Side-chain swaps in an antibody Fv directed at ribosomal protein bL21

The antibody covers a patch of strands and loops on bL21, a protein of the bacterial large ribosomal subunit. This surface mixes hydrophobic side chains with an acidic loop and a neighbouring histidine and proline. Nothing here was measured in a laboratory: the structures and the verdict on each swap are computed predictions.

Target sequence: MYAVINFKGHQYKVKEGDKFVVNRLETEEGKNLTVKEVLMTFDEAETDIKVGHPFVEGGKVELKVLSHRLGDKIRVFKMKAKKRYMRNKGHRQNETVVEVVKIG

Starting Fv, heavy and light variable domains: VH: DVQLVESGGGLVQPGGSRKLSCAASGFDFEYSAFHWVRQAPEKGLEWVAYILQGGILKYYADTVKGRFTISRDNPKNTLFLQMTSLRSEDTAMYYCARGAEIGGRVKGYMDVWGAGTTVTVSS VL: DIQLTQSPASLAVSLGQRVTISCRASESLYYNGKNLLQWYQQKPGQPPKLLIYAASNLASGVPARFSGSGSGTDFSLNIHPVEEDDIAMYFCQQSLNQKRTFGGGTKLEIK

Backbone model:
């Protein structure tokens, strides 16, 4: 069973056991949360696809928070007003790793 | 009235690019899935690409994968096909078609078709 | 990919006759109680029009003289009685795979 969910402004195609990274959540490590914004569900063969208007009625995906971390370092260029100069700056996103524990 | 209108066809050189549009009216575009289907002169139908509601799930025929990109702009009720690296065998009438849905389930058939737009790839 | 083989490639019949067009799939199209096979009509100079979905269901507005049958890998479109308005190409199409495929088409002419 797969689902497409809307979670924190992004869409994810997920199945049970999948792990994926999102921006840092407030939910503590080891706790679960429920996503009800389920856009689609479908079988592994992708033959029977159920779609929501906008969300599949009764659809839910249960996520487990596995860990919180700092992501990979990236370069951030800050453009400032003409009286300032461009800065080259390292940045890391606060991230949460979640696991899909149940669909439905 | 439910209607689909393709545009953006024309003559293009081999290796060139072209973006097709399909404007939809008379139904809720954002809750529909869409196909591109093409037909070479005096030939049969060839399915090209498919995009589901929300735009996450996309599928392509092997003959166009890596060269063509299907996309949608739901606020504008418009479907697109971006074509690159065009070849003479891409010469065809291009149709957009609505994928049917009944009872919240995607159906495998195309219940509404546009009149098509012609792309001719010629040197 | 699922291949669909239509036969015949073309035929000509008299008005009022029965036409049977065959579509054979390279694998079974049966899924969850349904056969995922469609039929389309394309009249000269027009886009395709849906006739039959799920092997045997008439699309809205399609005359009852069209019918579909078959299961698994073998399917038929039947037209009886044939009318002049039926001059067209006919295509089968599978939806078991999200990568849709069409049959090669059958041209129907009137003698």
């Amino acid at each position: 069973m797969y689902a497409v969910i809307n979670f924190k402004g992004h869409q994810y195609k997920v199945k049970e056991g999948d792990k994926f990274v999102v921006n840092r959540l407030e939910t503590e490590e080891g706790k679960n949360l429920t996503v009800k914004e389920v856009l689609m569900t479908f079988d592994e063969a992708e033959t029977d696809i159920k779609v929501g208007h906008p969300f599949v009625e009764g659809g839910k995906v249960e996520l487990k928070v596995l860990s919180h971390r700092l992501g990979d370092k990236i370069r951030v260029f800050k453009m400032k007003a003409k009286k300032r100069y461009m800065r080259n700056k390292g940045h890391r996103q606060n991230e949460t790793v979640v696991e899909v524990v149940k669909i439905g | 009235d439910v209607q689909l209108v393709e545009s953006g066809g024309g003559l293009v050189q081999p290796g060139g690019s072209r973006k097709l549009s399909c404007a939809a009216s008379g139904f809720d575009f954002e809750y529909s899935a869409f196909h591109w289907v093409r037909q070479a002169p005096e030939k049969g139908l060839e399915w090209v690409a498919y995009i589901l509601q929300g735009g996450i799930l996309k599928y392509y025929a092997d003959t166009v994968k890596g060269r063509f990109t299907i996309s949608r702009d739901n606020p504008k009720n418009t479907l697109f096909l971006q074509m690159t690296s065009l070849r003479s065998e891409d010469t065809a009438m291009y149709y957009c078609a609505r994928g049917a849905e009944i009872g919240g389930r995607v159906k495998g058939y195309m219940d509404v078709w546009g009149a098509g737009t012609t792309v001719t790839v010629s040197s | 990919d699922i291949q669909l083989t239509q036969s015949p490639a073309s035929l000509a019949v008299s008005l009022g006759q029965r036409v049977t067009i065959s579509c054979r799939a390279s694998e079974s199209l049966y899924y969850n109680g349904k056969n995922l096979l469609q039929w389309y009509q394309q009249k000269p100079g027009q886009p395709p029009k849906l006739l039959i979905y799920a092997a045997s269901n008439l699309a809205s507005g399609v005359p009852a003289r069209f019918s579909g049958s078959g299961s698994g890998t073998d399917f038929s479109l039947n037209i009886h009685p044939v009318e002049e308005d039926d001059i067209a190409m006919y295509f089968c199409q599978q939806s078991l795979n999200q990568k849709r495929t069409f049959g090669g088409g059958t041209k129907l002419e009137i003698k």

Numbering runs sequentially along each chain. Antibody residues are called heavy or light, and each variant is made from and compared with the running best, initially the starting Fv. In that design, the second heavy-chain binding loop lies over target Met40 and Phe42, the third makes backbone hydrogen bonds with target Ile49 and Val51, and the light chain meets the acidic loop.

1. Heavy Tyr31→Asp + Tyr59→Ile is expected to reduce affinity greatly. In the starting design, heavy Tyr31 rests against target His53 and Pro54, while heavy Tyr59 hydrogen-bonds to target Glu46. Aspartate lacks the broad ring and isoleucine the hydroxyl, so either loss could matter, but the variant cannot be placed reliably on the target.

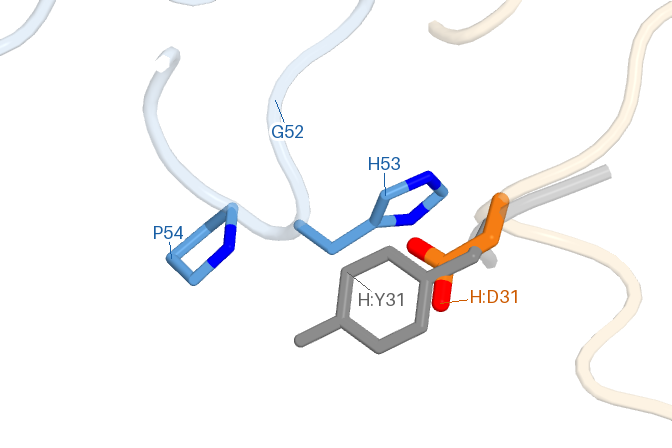
Heavy Tyr31→Asp beside target Gly52, His53 and Pro54, with the old side chain gray, the new one orange and target residues blue. In every panel, a dashed line is a polar contact in that particular model; the description keeps to bonds found in a majority of the models.

2. With heavy Tyr31→Asp + Gln53→Glu + Ile56→Leu + Leu57→Phe, a large reduction in affinity is expected. Originally heavy Gln53 touches target Val51, heavy Ile56 meets target Val4 and Gln11, and heavy Leu57 lies against target Lys13, Met40 and Phe42. No dependable complex emerges, although adding two negative charges against an already acidic site is a plausible liability.

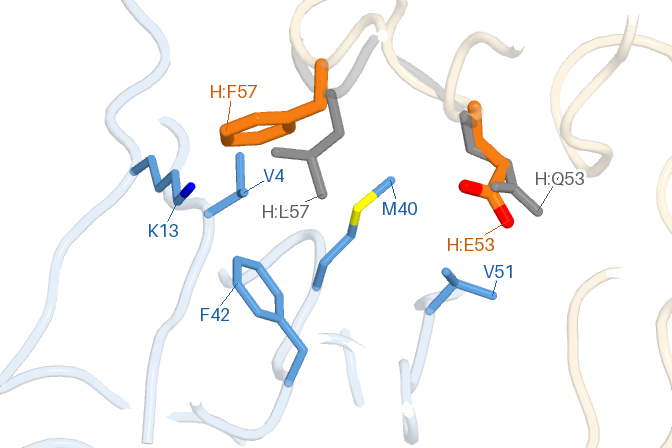
Heavy Leu57→Phe and Gln53→Glu laid onto the earlier design's pose, near target Lys13, Met40, Phe42 and Val51.

3. Heavy Tyr31→Phe + Ile56→Leu + Arg105→Ile + light Gln98→Arg is expected to reduce affinity. Isoleucine cannot keep the salt bridge from heavy Arg105 to target Asp48, and arginine may not reproduce the hydrogen bond from light Gln98 to the backbone of target Glu46. These look more disruptive than the other two swaps, but the variant's position is too uncertain to tell.

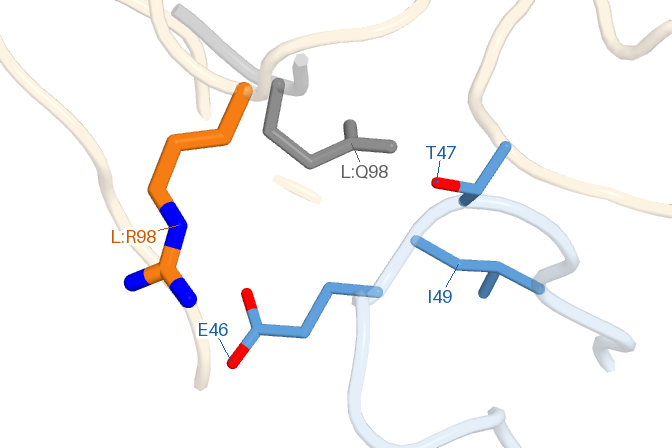
Light Gln98→Arg laid onto the earlier design's pose, near target Glu46, Thr47 and Ile49.

4. Heavy Gln53→Pro + Glu101→Phe leaves expected affinity about the same. Proline keeps the contact with target Val51 and adds target Met40. Phenylalanine still lies against target Val51 and His53 but gives up the glutamate's hydrogen bond to the histidine. Elsewhere, heavy Lys107 gains a salt bridge with target Asp48 and heavy Leu57 leaves target Met40. Gains and losses may cancel, and neither swap is kept.

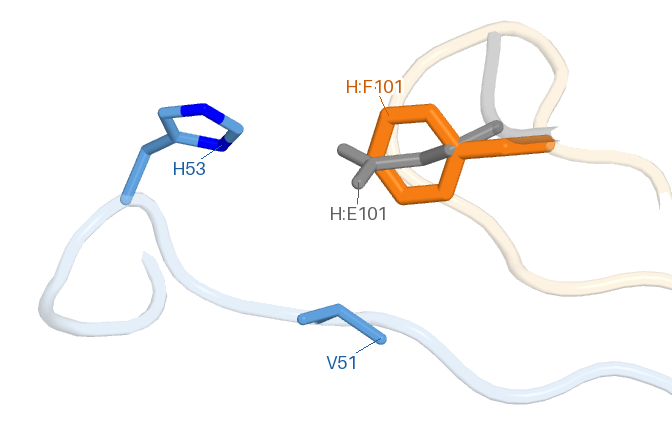
Heavy Glu101→Phe beside target Val51 and His53.

5. A steep reduction in affinity is expected from heavy Tyr31→Phe + Leu52→Lys + Leu57→Met + Gly104→Lys. Heavy Leu52 normally sits against target Met40 and Ile49, a hydrophobic setting that probably suits lysine poorly. Heavy Gly104, whose backbone bonds to target Val51, also acquires a long charged side chain. With no trustworthy arrangement of the complex, the cause stays open.

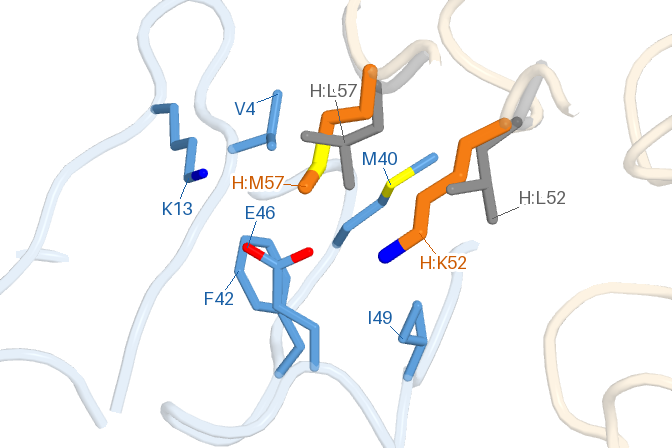
Heavy Leu57→Met and Leu52→Lys laid onto the earlier design's pose, near target Met40, Phe42, Glu46 and Ile49.

6. Heavy Ile56→Leu + Gly104→Trp is expected to reduce affinity sharply. The first swap moves the branch of the side chain facing target Val4 and Gln11, and the second puts the largest residue at the backbone pairing with target Val51. Tryptophan may not fit this loop as it stands, but the binding geometry is unresolved and leucine could contribute.

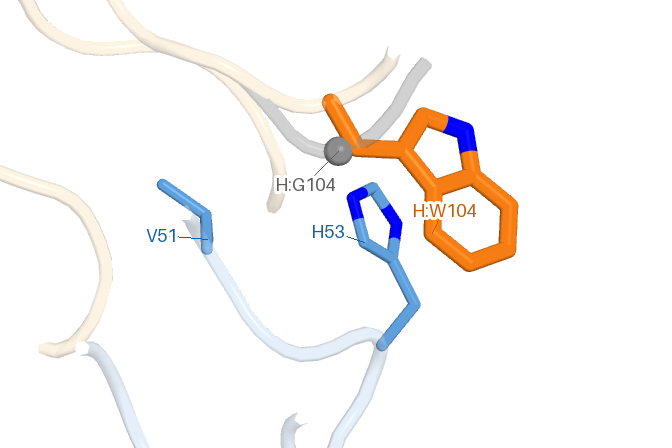
Heavy Gly104→Trp beside target Val51 and His53.

7. For heavy Tyr31→Val + Tyr59→Val, the expectation is greatly reduced affinity. Valine offers little surface to target His53 and Pro54 and no hydrogen bond to target Glu46. As in variant 1, removing both tyrosines leaves no credible complex, which suggests that at least one is important.

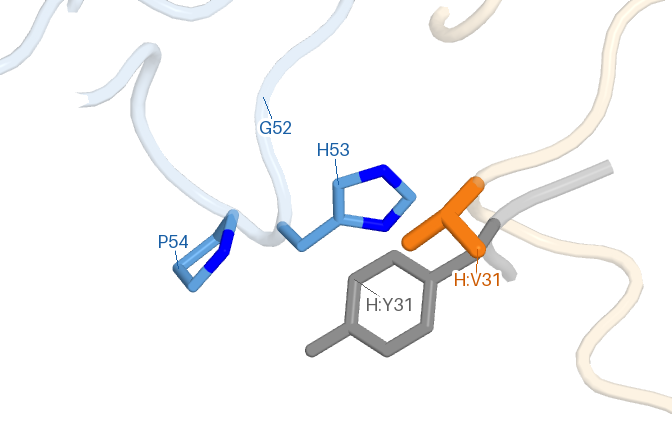
Heavy Tyr31→Val beside target Gly52, His53 and Pro54.

8. Heavy Ile56→Val + Leu57→Thr is expected to reduce affinity substantially. Both swaps shorten side chains that cover the target strands, around Val4 and Gln11 for the first and Lys13, Met40 and Phe42 for the second. They may no longer reach, though the model gives no firm placement to confirm this.

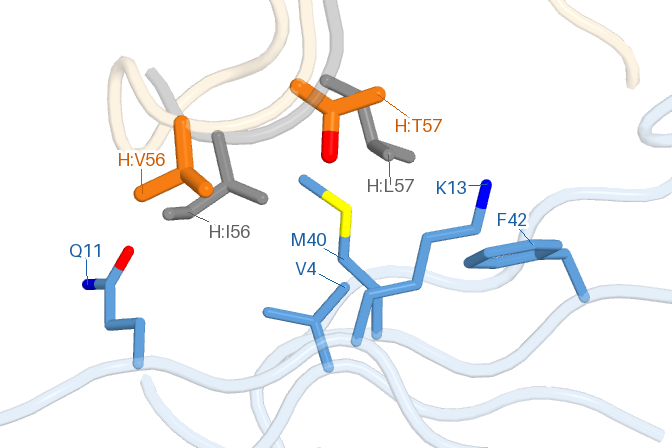
Heavy Leu57→Thr and Ile56→Val laid onto the earlier design's pose, near target Val4, Gln11, Lys13, Met40 and Phe42.

9. Heavy Tyr31→Thr + Gly54→Tyr is expected to enhance affinity. Threonine gives up the contacts with target His53 and Pro54. Heavy Gly54 only grazed target Gln11, whereas its replacement lays a ring against target Leu39, and heavy Lys107 gains a hydrogen bond to the backbone of target Thr47. The new hydrophobic contact is the likelier source of the gain, although the swaps are not separated. Both enter the running best.

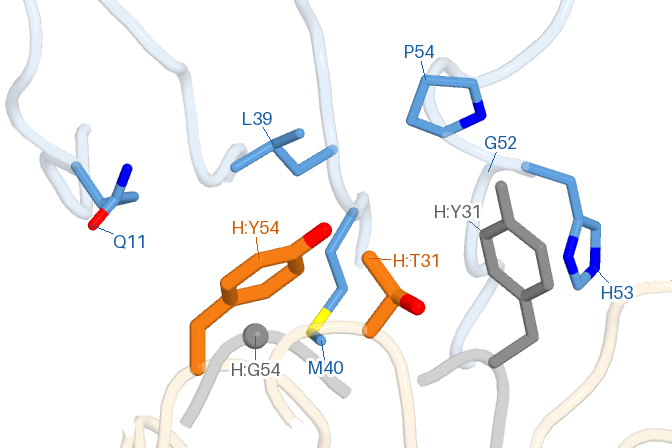
Heavy Gly54→Tyr and Tyr31→Thr near target Gln11, Leu39, Met40, His53 and Pro54.

10. Reduced affinity is expected for heavy Thr31→Tyr + Gly104→Tyr. The restored heavy Tyr31 touches target Pro54, and heavy Tyr104 keeps the backbone bond to target Val51 while adding a hydrogen bond to target Glu57. However, heavy Val106 loses its backbone bond to target Ile49, and heavy Lys107 its bond to target Thr47. Loosening of this loop may outweigh the new contacts.

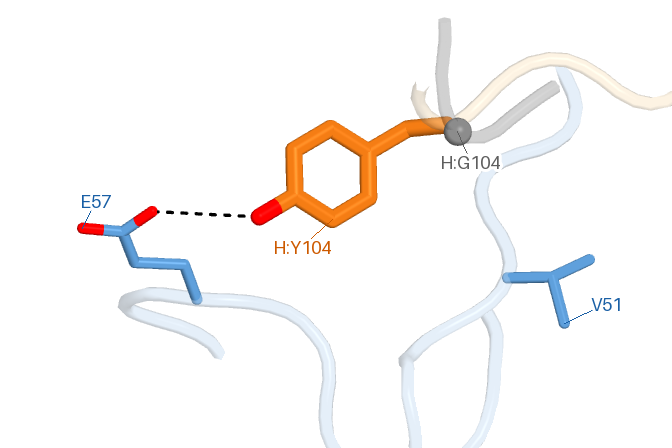
Heavy Gly104→Tyr with target Val51 and Glu57.

11. Heavy Leu57→Trp + Gly104→Tyr + Val106→Ile + light Tyr31→Arg is expected to reduce affinity severely. In the running best, heavy Leu57 lies against target Phe42 and Glu46, where tryptophan may be too bulky. The other swaps alter the loop paired with target Ile49 and Val51 and a ring that brushes target Thr47 and Asp48. No settled complex is available to distinguish their effects.

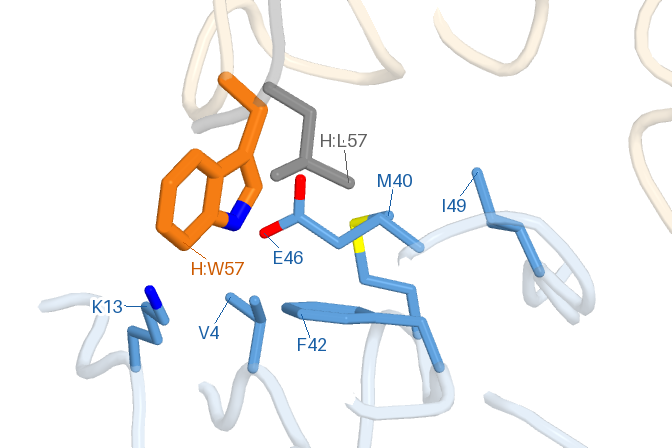
Heavy Leu57→Trp near target Lys13, Met40, Phe42, Glu46 and Ile49.

12. With heavy Gln53→Tyr + Leu57→Thr, expected affinity is much reduced. Tyrosine may crowd target Val51, which the glutamine touched, and threonine may fall short of target Phe42 and Glu46. The placement is again uncertain. Threonine at this position also featured in variant 8, making it suspect, though it is never tried alone.

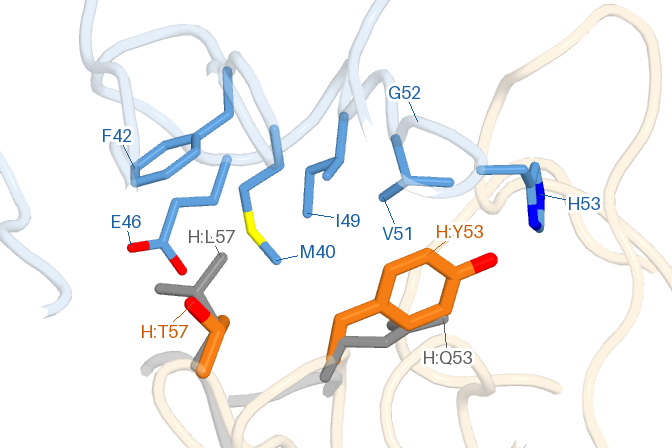
Heavy Gln53→Tyr and Leu57→Thr near target Met40, Phe42, Glu46 and Val51.

13. Heavy Tyr59→Gly + Arg105→Ser is expected to reduce affinity. Neither new residue holds a target contact, so the hydrogen bond to target Glu46 and the salt bridge to target Asp48 disappear, as do the backbone bonds to target Ile49 and Val51. Heavy Tyr50 picks up target Glu46, and the arginine's positive charge no longer lies near target Lys50, but these changes apparently do not compensate.

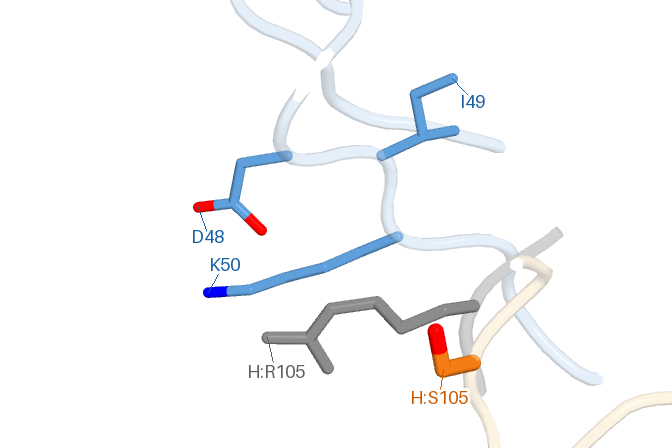
Heavy Arg105→Ser beside target Asp48, Ile49 and Lys50.

14. Enhanced affinity is expected from heavy Thr31→Tyr + Gln53→Pro + Gly104→Tyr + Val106→Ile. Heavy Tyr31 regains target His53 and Pro54, and heavy Pro53 meets target Met40 where the glutamine met Val51. Heavy Tyr104 now rests on target His53, heavy Ile106 spans target Ile49 and Val51, and both keep their backbone bonds. Because the two tyrosines alone were unfavourable in variant 10, the proline, the isoleucine or both make the difference, perhaps by seating the loops more snugly. All four swaps are carried forward.

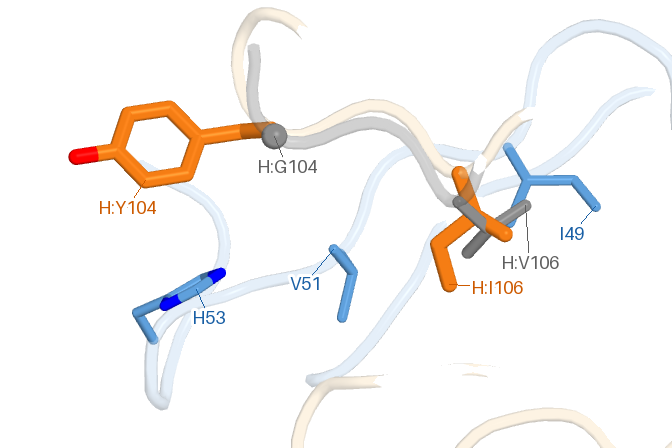
Heavy Gly104→Tyr and Val106→Ile with target Ile49, Val51 and His53.

15. Heavy Tyr54→Phe + Ile56→Val + light Tyr31→Trp + Leu96→Gln is expected to reduce affinity greatly. The antibody shifts on the target. Heavy Phe54 spreads from target Leu39 onto Val4, Gln11 and Met40, and heavy Val56 trades target Gln11 for Val4 and Met40. Neither new light-chain residue holds a contact, and the hydrogen bond to target Asp43 is lost. Extra hydrophobic contact seems not to repay the displacement and the weaker hold on the acidic loop.

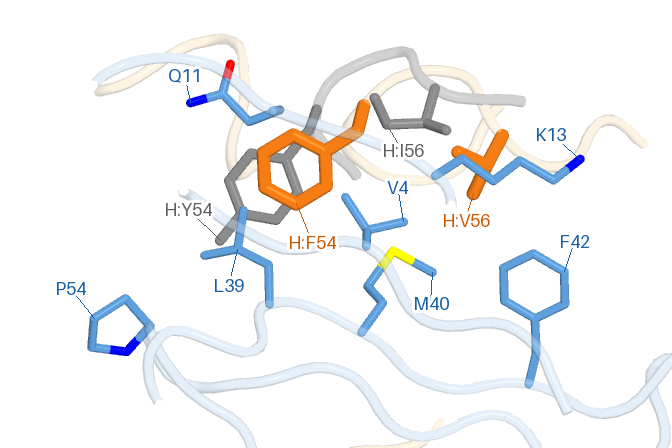
Heavy Tyr54→Phe and Ile56→Val near target Val4, Gln11, Leu39 and Met40.

16. A large reduction in expected affinity follows heavy Tyr31→Leu + Leu52→Lys. Heavy Leu31 keeps target His53 but loses Pro54. Heavy Lys52 leaves target Met40 and Ile49 to form a salt bridge with target Glu46. Since variant 9 managed without the tyrosine, the lysine is the stronger suspect: an ion pair probably cannot replace this hydrophobic contact.

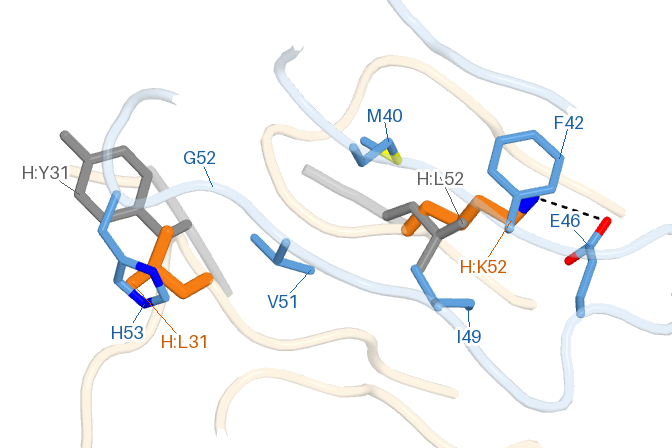
Heavy Tyr31→Leu and Leu52→Lys near target Met40, Glu46, Ile49 and His53.

17. Heavy Leu57→Asn + Gly99→Pro is expected to enhance affinity. The leucine touched target Lys13 and Phe42. Asparagine, similar in shape but polar, keeps Phe42 and hydrogen-bonds to target Glu46. Heavy Tyr50 also bonds to that glutamate, heavy Ile56 takes over target Lys13, and light Tyr31 loses its bond to target Asp43. Heavy position 99 has no lasting target contact before or after, so any benefit from proline would be indirect, perhaps a stiffer loop. Both swaps are kept, with their shares unknown.

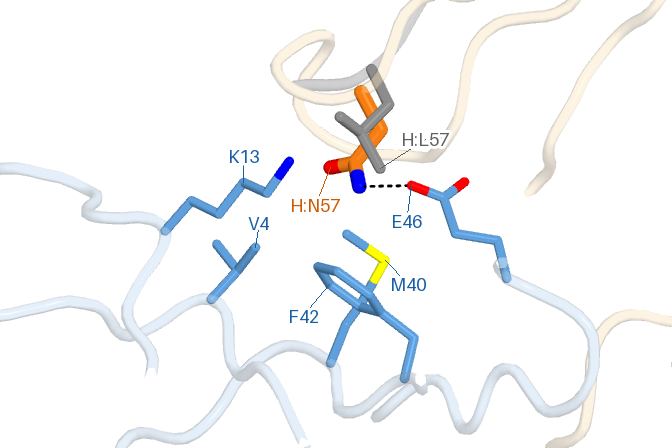
Heavy Leu57→Asn near target Lys13, Met40, Phe42 and Glu46.

Variant 17 is the best design overall, with a confidently modelled interface and an expected affinity far above that of the start. Its net changes are heavy Gln53→Pro + Gly54→Tyr + Leu57→Asn + Gly99→Pro + Gly104→Tyr + Val106→Ile.

Its sequence: VH: DVQLVESGGGLVQPGGSRKLSCAASGFDFEYSAFHWVRQAPEKGLEWVAYILPYGINKYYADTVKGRFTISRDNPKNTLFLQMTSLRSEDTAMYYCARPAEIGYRIKGYMDVWGAGTTVTVSS VL: DIQLTQSPASLAVSLGQRVTISCRASESLYYNGKNLLQWYQQKPGQPPKLLIYAASNLASGVPARFSGSGSGTDFSLNIHPVEEDDIAMYFCQQSLNQKRTFGGGTKLEIK

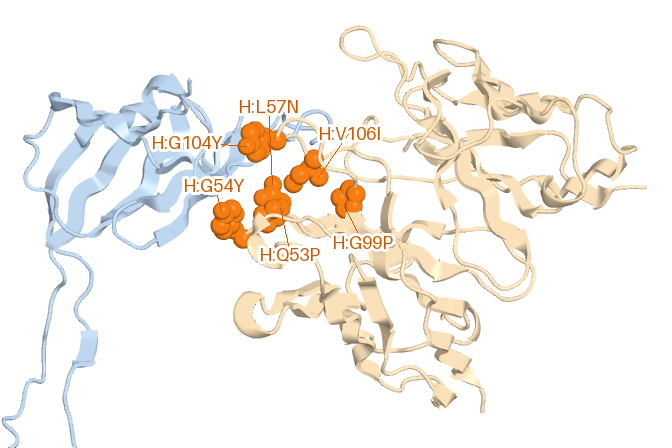
The whole final complex, with the target pale blue, the antibody pale orange and the side chains that differ from the start as orange spheres.

The predictions favour a binder that covers the target's hydrophobic strands while supplying polar partners to its acidic loop. On the strands, this means heavy Leu52 against target Met40 and Ile49, with a compact heavy Pro53 and an aromatic heavy Tyr54 extending the cover over target Met40 and Leu39. Heavy Tyr104 and Ile106 pair their backbones with target Val51 and Ile49, although the tyrosine is favoured only with suitable accompanying swaps. Heavy Tyr31 and Glu101 suit the region of target His53, but each can be replaced in some combinations.

At the acidic loop, the predictions favour neutral hydrogen-bond donors around target Glu46 (heavy Tyr50, Asn57 and Tyr59), a positive heavy Arg105 opposite target Asp48, and retention of light Tyr31, Leu96 and Gln98. Every swap was tested in company, so the warnings are provisional. The changes to avoid are lysine at heavy 52, replacement of heavy Ile56, Tyr59 or Arg105, threonine or a large ring at heavy 57, and any added contact that comes at the cost of the backbone pairing with target Ile49 and Val51.